The starting design is a 63-residue minibinder of four helices, lying against a mostly helical face of the transcription antitermination protein NusG from Rhizobiaceae.

Starting binder: DELKESLLLDNGKLLIALLRYYKGGDQARYEAEFWAEAAKLSGEQREIAEEVFREFRPAAAAR

NusG target: MMMQHKGMTGAPIATGARDGFENRMRRITARNLRAASMKVTEMNPNLARWYCLVVKRGHEFDVENSLKEANVEAFMPSERVVFVRHGRKIKSDRPSFPGYVLVRFVPSNEAFAGIINLKNVFDLVGGASGYHVIKDADVDVFKRISRGEDVTRVATDKTIGDGSEAEITLGPFAGFKCVVTGVKWCRQAKASVRIHVEGRAFDIDSMPLAFLKKL

Predicted structure:
Amino acid sequence: MMMQHKGMTGAPIATGARDGFENRMRRITARNLRAASMKVTEMNPNLARWYCLVVKRGHEFDVENSLKEANVEAFMPSERVVFVRHGRKIKSDRPSFPGYVLVRFVPSNEAFAGIINLKNVFDLVGGASGYHVIKDADVDVFKRISRGEDVTRVATDKTIGDGSEAEITLGPFAGFKCVVTGVKWCRQAKASVRIHVEGRAFDIDSMPLAFLKKL
Amino acid sequence: DELKESLLLDNGKLLIALLRYYKGGDQARYEAEFWAEAAKLSGEQREIAEEVFREFRPAAAAR
């Protein structure tokens, strides 16, 4: 049978040709991820920047693992939670900020393209003028908190509620103004907040109330 | 196929717009960004970009 069936230019197609686009995209992504890798970061450490990825909820660990497999410096903030289920204590590791993973690399179009093309990655936090850079100090402070170090002694502000305007004072979103869209007052008080970055909105559903300073 | 790969490797902003179009929610904006980058290309390269846009499949890219 001589029929060309894929709408390609009519050339004969080898057995692997219908996978050729996917293999091409895999090669492009692999090359582009090298630009985001520690090989580049270690050669140019002063040029590396922290960014925040927007990822599919429930796949934050998968994304962190994919980044680490590509030799890209990553930090997925997580916390140990304990609940009682059927009379037993169950310990589980949960993302501190569901839908977000931190990544560090030397910025380039190739690095951004490689990162965005990863499975379960949607985009980076940022706006029209570029992707938002997280200060090294804010990442370092949050890493210390994640390890159990108490770096804040400010009591939770109980006057924060729906519609409150606040500043985020700790963590990867430190320095943003936000609007509180909900508060959960259970064991650890958490807020749902919305930030705006140059006209783009980003929702953070598990912001510790202790990180907020009411404006 | 090699021309498509070379186009995307040499034009990172074009690739970023394409990926954001197929992964993000603001498709009208990212499609406009893709064509803005494509307009900077030669006519021949722009035709290749048009083929890439139709064929790219980062996720539910089928129409």

Every structure and outcome here comes from computation, with nothing measured at the bench.

On binder helix 1, Glu5, Leu8 and Leu9 gather around target Ile28. Helix 2 lays Leu15, Ile16 and Leu19 over target Ala113, pairs Arg20 with target Asp123, and points Lys23 at the target backbone. Helix 3 brings Arg29 near target Arg200, and Phe56 on helix 4 rests on target Phe21 and Met25. This design is the first baseline, and any variant that beats the baseline replaces it.

Lys13Tyr scores below the baseline. The lysine, on helix 2, only grazes target Asn109, yet with tyrosine the model cannot place the binder reliably. The ring may be awkward here, but so slight an original contact explains little.

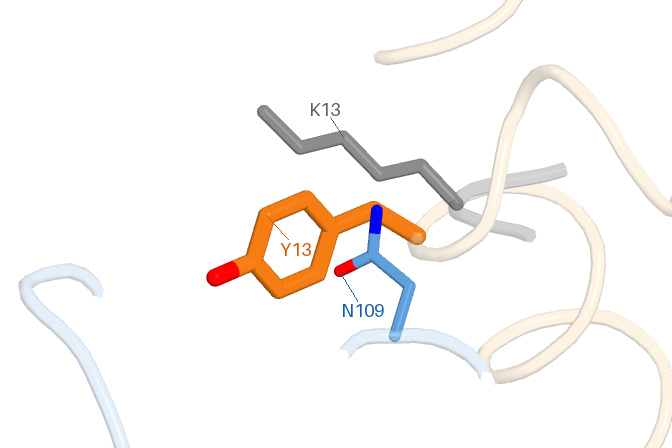
Lys13Tyr beside target Asn109, with the old side chain gray, the new one orange and target residues blue. Here and below, any dashes link polar atoms that lie close in one sampled model; some don't hold up in repeat predictions, and the text doesn't count them.

Glu5Val/Lys23Met is far less likely to bind, by the model. Glu5 lies against target Arg24 and Ile28 and forms a salt bridge with target Arg27, while Lys23 hydrogen-bonds to the backbone of target Ile116, Leu118 and Val121. Neither replacement can supply those polar interactions, and no dependable pose emerges. Either loss could be responsible.

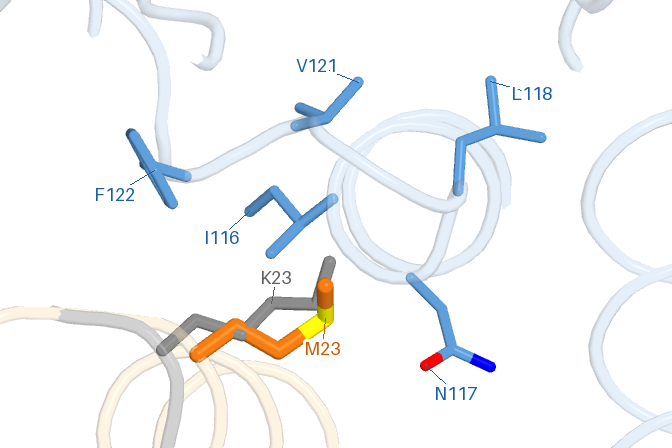
Lys23Met, laid onto the baseline pose, with target Ile116, Asn117, Leu118, Val121 and Phe122.

Ser42Pro scores about level with the baseline and is not kept. Neither residue makes lasting contact with the target from this loop. The binder shifts and its Arg20 meets target Tyr131, with no evident benefit.

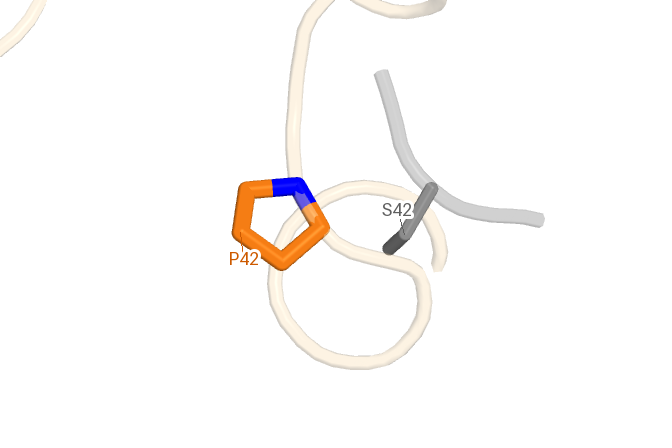
Ser42Pro, with no target residue near enough to draw.

For Tyr30Trp/Arg57Ile the predicted effect is roughly neutral, so the baseline stands. Tyr30 on helix 3 brushes target Asp123 and Arg200, whereas tryptophan holds no contact, and position 57 on helix 4 is unengaged either way. In the shifted pose, Arg20 gains a hydrogen bond to target Tyr131 and Phe56 leaves target Met25, which may cancel out.

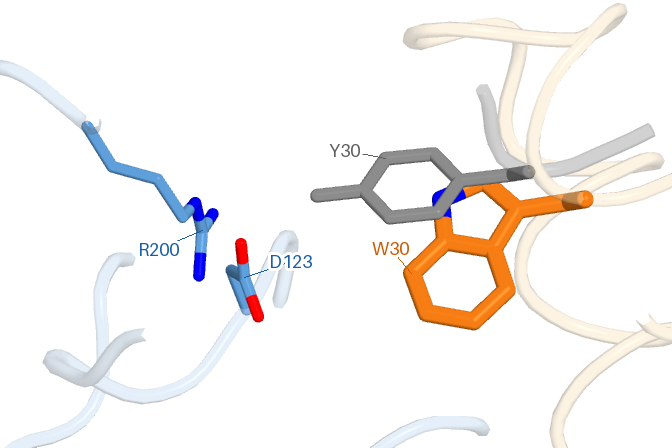
Tyr30Trp with target Asp123 and Arg200.

Lys13Leu/Leu19Ile outperforms the baseline in silico, and both helix 2 changes are carried forward. Leu13 settles against target Asn109, which lysine hardly reaches. Ile19 keeps leucine's contacts with target Ala113 and Asn117 and adds target Ile116. As the pose adjusts, Arg20 hydrogen-bonds to target Tyr131 and Lys23 gives up its packing against target Ile116. A closer nonpolar fit plausibly accounts for the gain, though neither change can be credited alone.

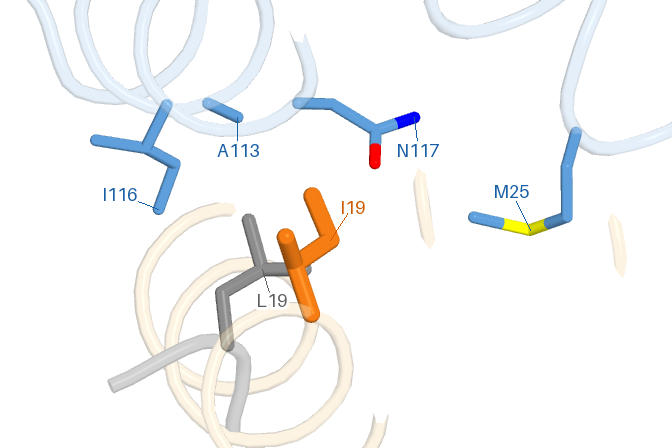
Leu19Ile among target Met25, Ala113, Ile116 and Asn117.

Leu13Lys/Glu51Gln scores far below this new baseline. The restored lysine again only skims target Asn109, and position 51 on helix 4 stays clear of the interface. This suggests that leucine's packing matters, although an indirect effect of removing the Glu51 charge remains possible.

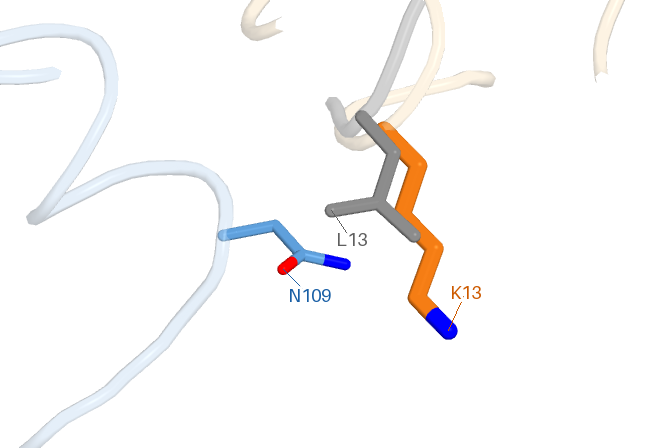
Leu13Lys next to target Asn109.

With Leu3Met/Ile19Glu, the predicted effect is strongly negative. Leu3 on helix 1 has no steady partner, but Ile19 sits among target Ala113, Ile116 and Asn117. Burying a carboxylate there would strip it of water without offering a countercharge, a likely reason the binder's placement becomes uncertain.

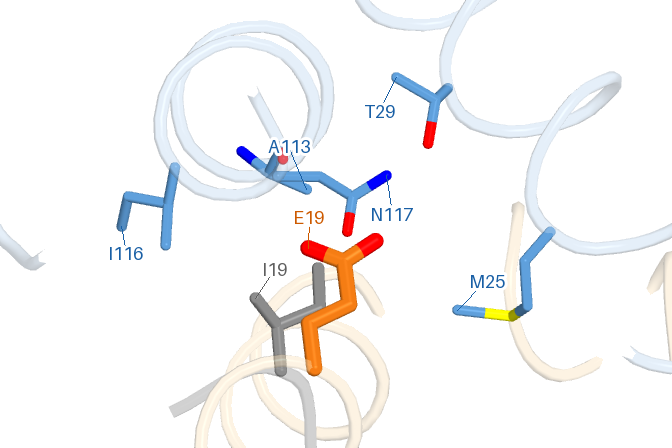
Ile19Glu with target Met25, Thr29, Ala113, Ile116 and Asn117.

Leu13Asn/Arg29Lys/Glu55Phe underperforms badly in silico. In the baseline, Leu13 touches target Asn109, and Glu55 on helix 4 leans on target Phe21 while pairing with target Arg24. The variant removes both the leucine and that salt bridge, and retains a positive charge at position 29, the neighbour of target Arg200. It has no trustworthy pose, and the three contributions cannot be separated.

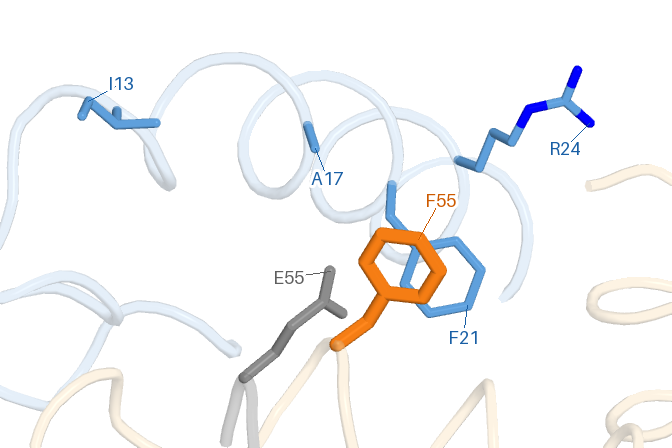
Glu55Phe with target Ile13, Ala17, Phe21 and Arg24.

Lys4Arg/Lys23Ile/Arg29Ala is expected to be a much weaker binder. Position 4, beside target Arg24 in the baseline, stays positive, and alanine at 29 should relieve any repulsion from target Arg200. Isoleucine, however, cannot make the hydrogen bonds that Lys23 donates to the target backbone. That loss is the likeliest cause, although the model offers no settled complex to inspect.

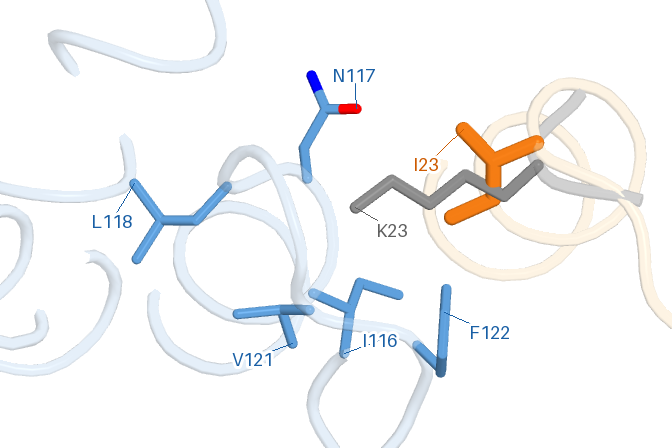
Lys23Ile, superimposed on the baseline pose, with target Ile116, Asn117, Leu118, Val121 and Phe122.

By the model, Leu15Gln/Trp35Arg/Ala36Arg is less likely to bind. Gln15 keeps leucine's contact with target Ala113 and adds a hydrogen bond to target Asn32. Helix 2 gains packing elsewhere, but Glu55 loses target Phe21 and Phe56 loses target Met25. Positions 35 and 36 on helix 3 engage the target in neither design, so the arginines may act through the binder's own fold or charge. Extra contacts do not guarantee a better result.

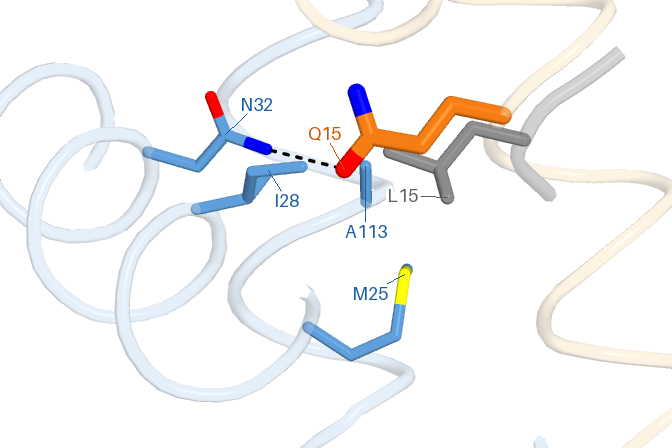
Leu15Gln with target Met25, Ile28, Asn32 and Ala113.

Glu5Trp/Ala59Met scores far below the baseline. Tryptophan spreads across target Phe21, Arg24, Met25 and Ile28 but forfeits the salt bridge to target Arg27. On helix 4, position 59 trades target Phe21 for target Ala17. The binder moves, and its Asp1 and Lys4 both let go of target Arg24. The larger side chains may be pulling helix 1 away from its charged partners.

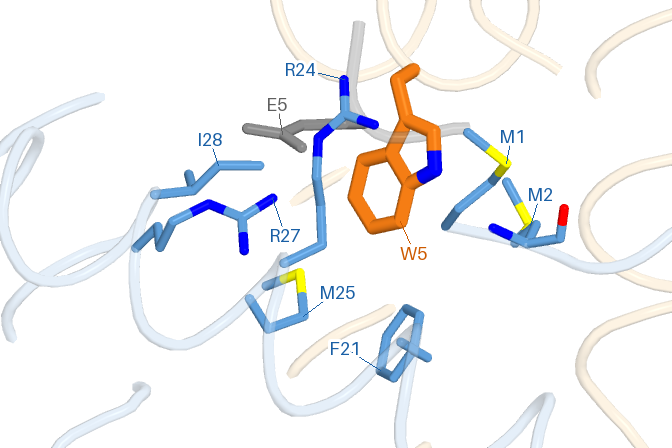
Glu5Trp with target Met1, Met2, Phe21, Arg24, Met25, Arg27 and Ile28.

Ile16Lys has a large negative predicted effect. From helix 2, Ile16 covers target Asn109, Ala113 and Ile116, and with lysine the model finds no convincing arrangement. This single change isolates the position, and the natural reading is that a charge is poorly tolerated on this largely nonpolar patch.

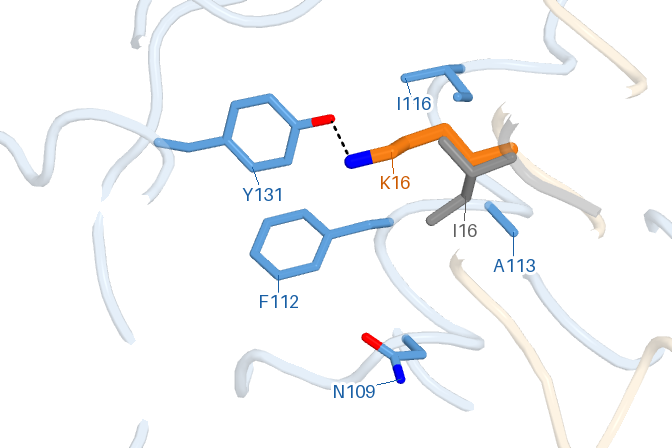
Ile16Lys with target Asn109, Phe112, Ala113, Ile116 and Tyr131.

In silico, Lys23Phe/Arg29His underperforms by a wide margin. Histidine should lessen the positive charge near target Arg200, but phenylalanine has no side-chain donor for the backbone of target Ile116, Leu118 and Val121, and the pose becomes unreliable. Methionine, isoleucine and phenylalanine at 23 all accompany large losses, which implicates the missing amine, even though each comes with other changes.

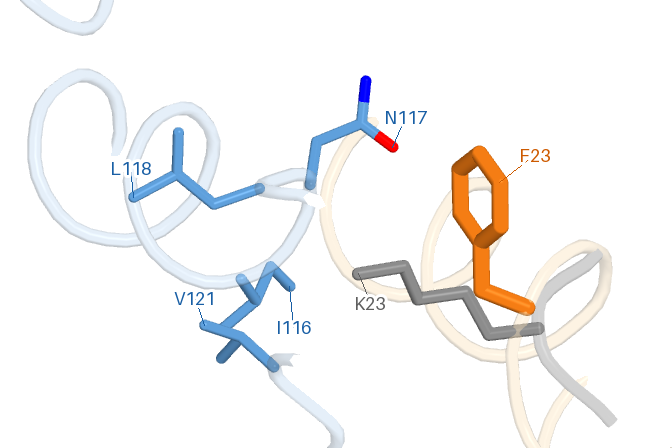
Lys23Phe, overlaid on the baseline pose, with target Ile116, Asn117, Leu118 and Val121.

Leu8Glu/Ala59Met is much less likely to bind, according to the model. Leu8 normally rests on target Ile28 and Ala59 on target Phe21. A charge at the first hydrophobic contact, extra bulk at the second, or both could explain why the binder no longer docks in a well-defined way.

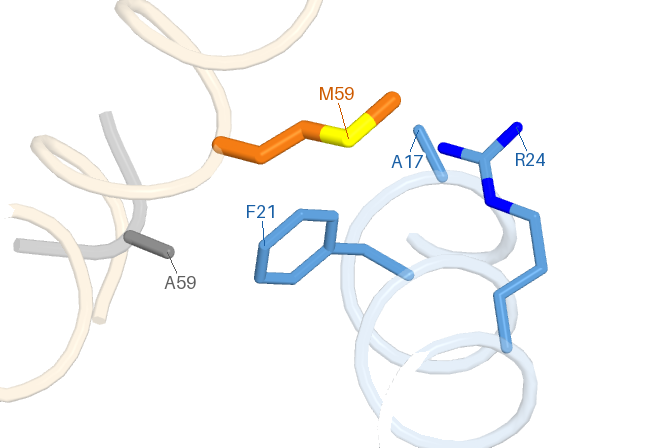
Ala59Met with target Ala17, Phe21 and Arg24.

Phe56Asp scores above the baseline and takes its place. Aspartate still touches target Phe21 but no longer reaches target Met25. Binder Leu15 and Ile19 now pack against that methionine, and binder Tyr22 meets target Phe21. The aspartate forms no salt bridge with the target, so the benefit may come from removing a bulky ring and letting helix 2 close in.

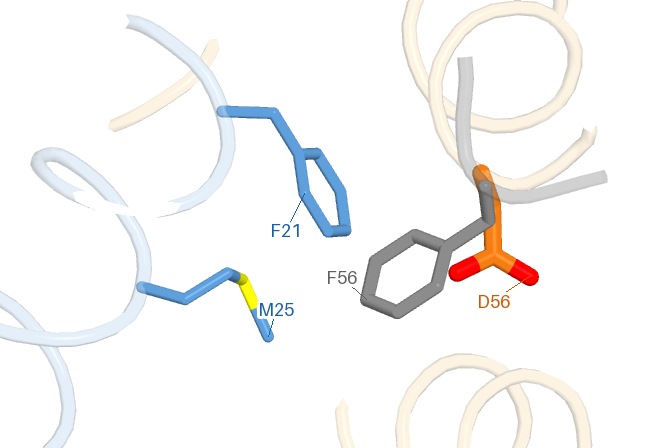
Phe56Asp beside target Phe21 and Met25.

The predicted effect of Glu5Ile/Leu13Arg is sharply negative. Ile5 preserves the packing against target Arg24 and Ile28 but cannot pair with target Arg27, and Arg13 makes only glancing contact with target Asn109. Binder Ile16 also loses target Ile116, and Glu55 loses target Phe21. Both changes remove features missing from earlier poor variants, so either may contribute.

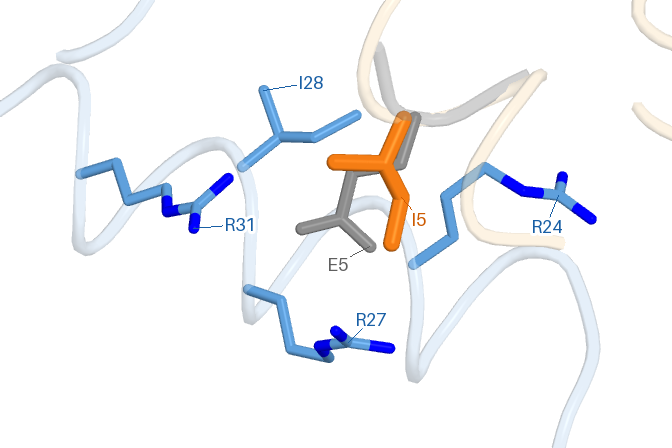
Glu5Ile with target Arg24, Arg27, Ile28 and Arg31.

Glu2Arg/Asp56Met/Pro58Glu is expected to be a stronger binder and becomes the baseline. Position 2 on helix 1 has no lasting target contact, Met56 stays on target Phe21, and Glu58 just brushes target Ala17, whereas proline rests on target Arg18. The new contacts arise elsewhere: Ala59 takes up target Arg18, and binder Tyr22 packs against and hydrogen-bonds to target Glu22. Removing proline may let helix 4 sit more regularly, but no change is tested separately.

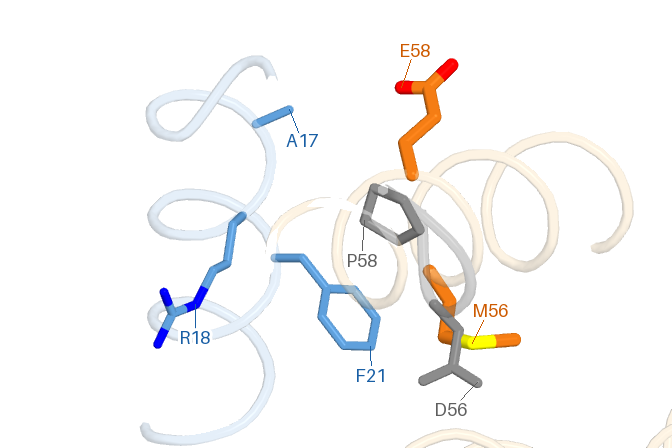
Asp56Met and Pro58Glu with target Ala17, Arg18 and Phe21.

Ile19Arg scores far below that baseline. Isoleucine spans target Met25, Ala113, Ile116 and Asn117, while arginine retains only the last, adding a hydrogen bond to its backbone. Binder Ile16 gains target Phe112, and Tyr22 loses its packing against target Glu22. As the glutamate variant also suggests, a charged side chain seems a poor substitute for nonpolar filling here.

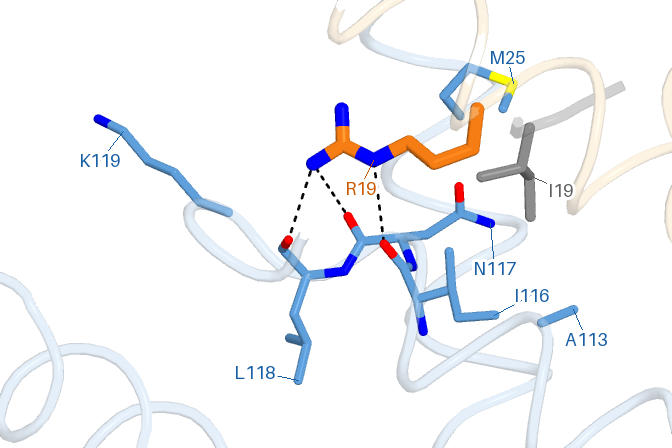
Ile19Arg with target Met25, Ala113, Ile116, Asn117, Leu118 and Lys119.

The best design overall is therefore the one carrying Glu2Arg/Lys13Leu/Leu19Ile/Phe56Met/Pro58Glu relative to the start. It scores far above the starting design, and its interface is predicted with confidence.

Best binder: DRLKESLLLDNGLLLIALIRYYKGGDQARYEAEFWAEAAKLSGEQREIAEEVFREMREAAAAR

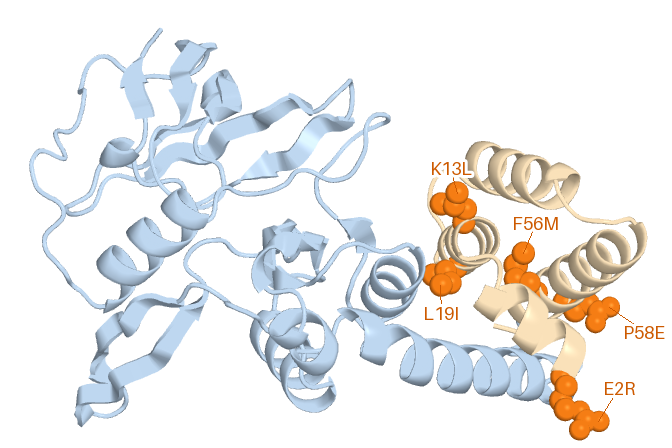
The whole final complex, with the target pale blue, the binder pale orange and side chains that differ from the start as orange spheres.

Against this target, the predictions favor a nonpolar face on binder helix 2. Leu13, Leu15, Ile16, Leu18 and Ile19 together cover target Phe21, Met25, Ile28, Asn109, Ala113, Ile116 and Asn117. The clearest evidence is at binder positions 16 and 19, where a single charged replacement is very costly. At 13, designs with leucine fare better than those with aromatic, polar or charged residues, though most of those comparisons involve other changes.

Around that face, the predictions favor specific polar partners: Lys23 donating to the backbone of target Ile116, Leu118 and Val121, and Glu5 pairing with target Arg27. The best design also sets Asp1 and Glu55 against target Arg24, Arg20 against target Asp123 and Tyr131, and Tyr22 against target Glu22, while Leu8 and Leu9 hold target Ile28. On helix 4, it has a nonaromatic residue at 56 and a small alanine at 59 beside target Phe21.

By the model, the things to avoid are charges within the nonpolar patch, hydrophobic replacements for Lys23 or Glu5, and bulk near target Phe21 and Met25 that may keep helix 2 from settling in.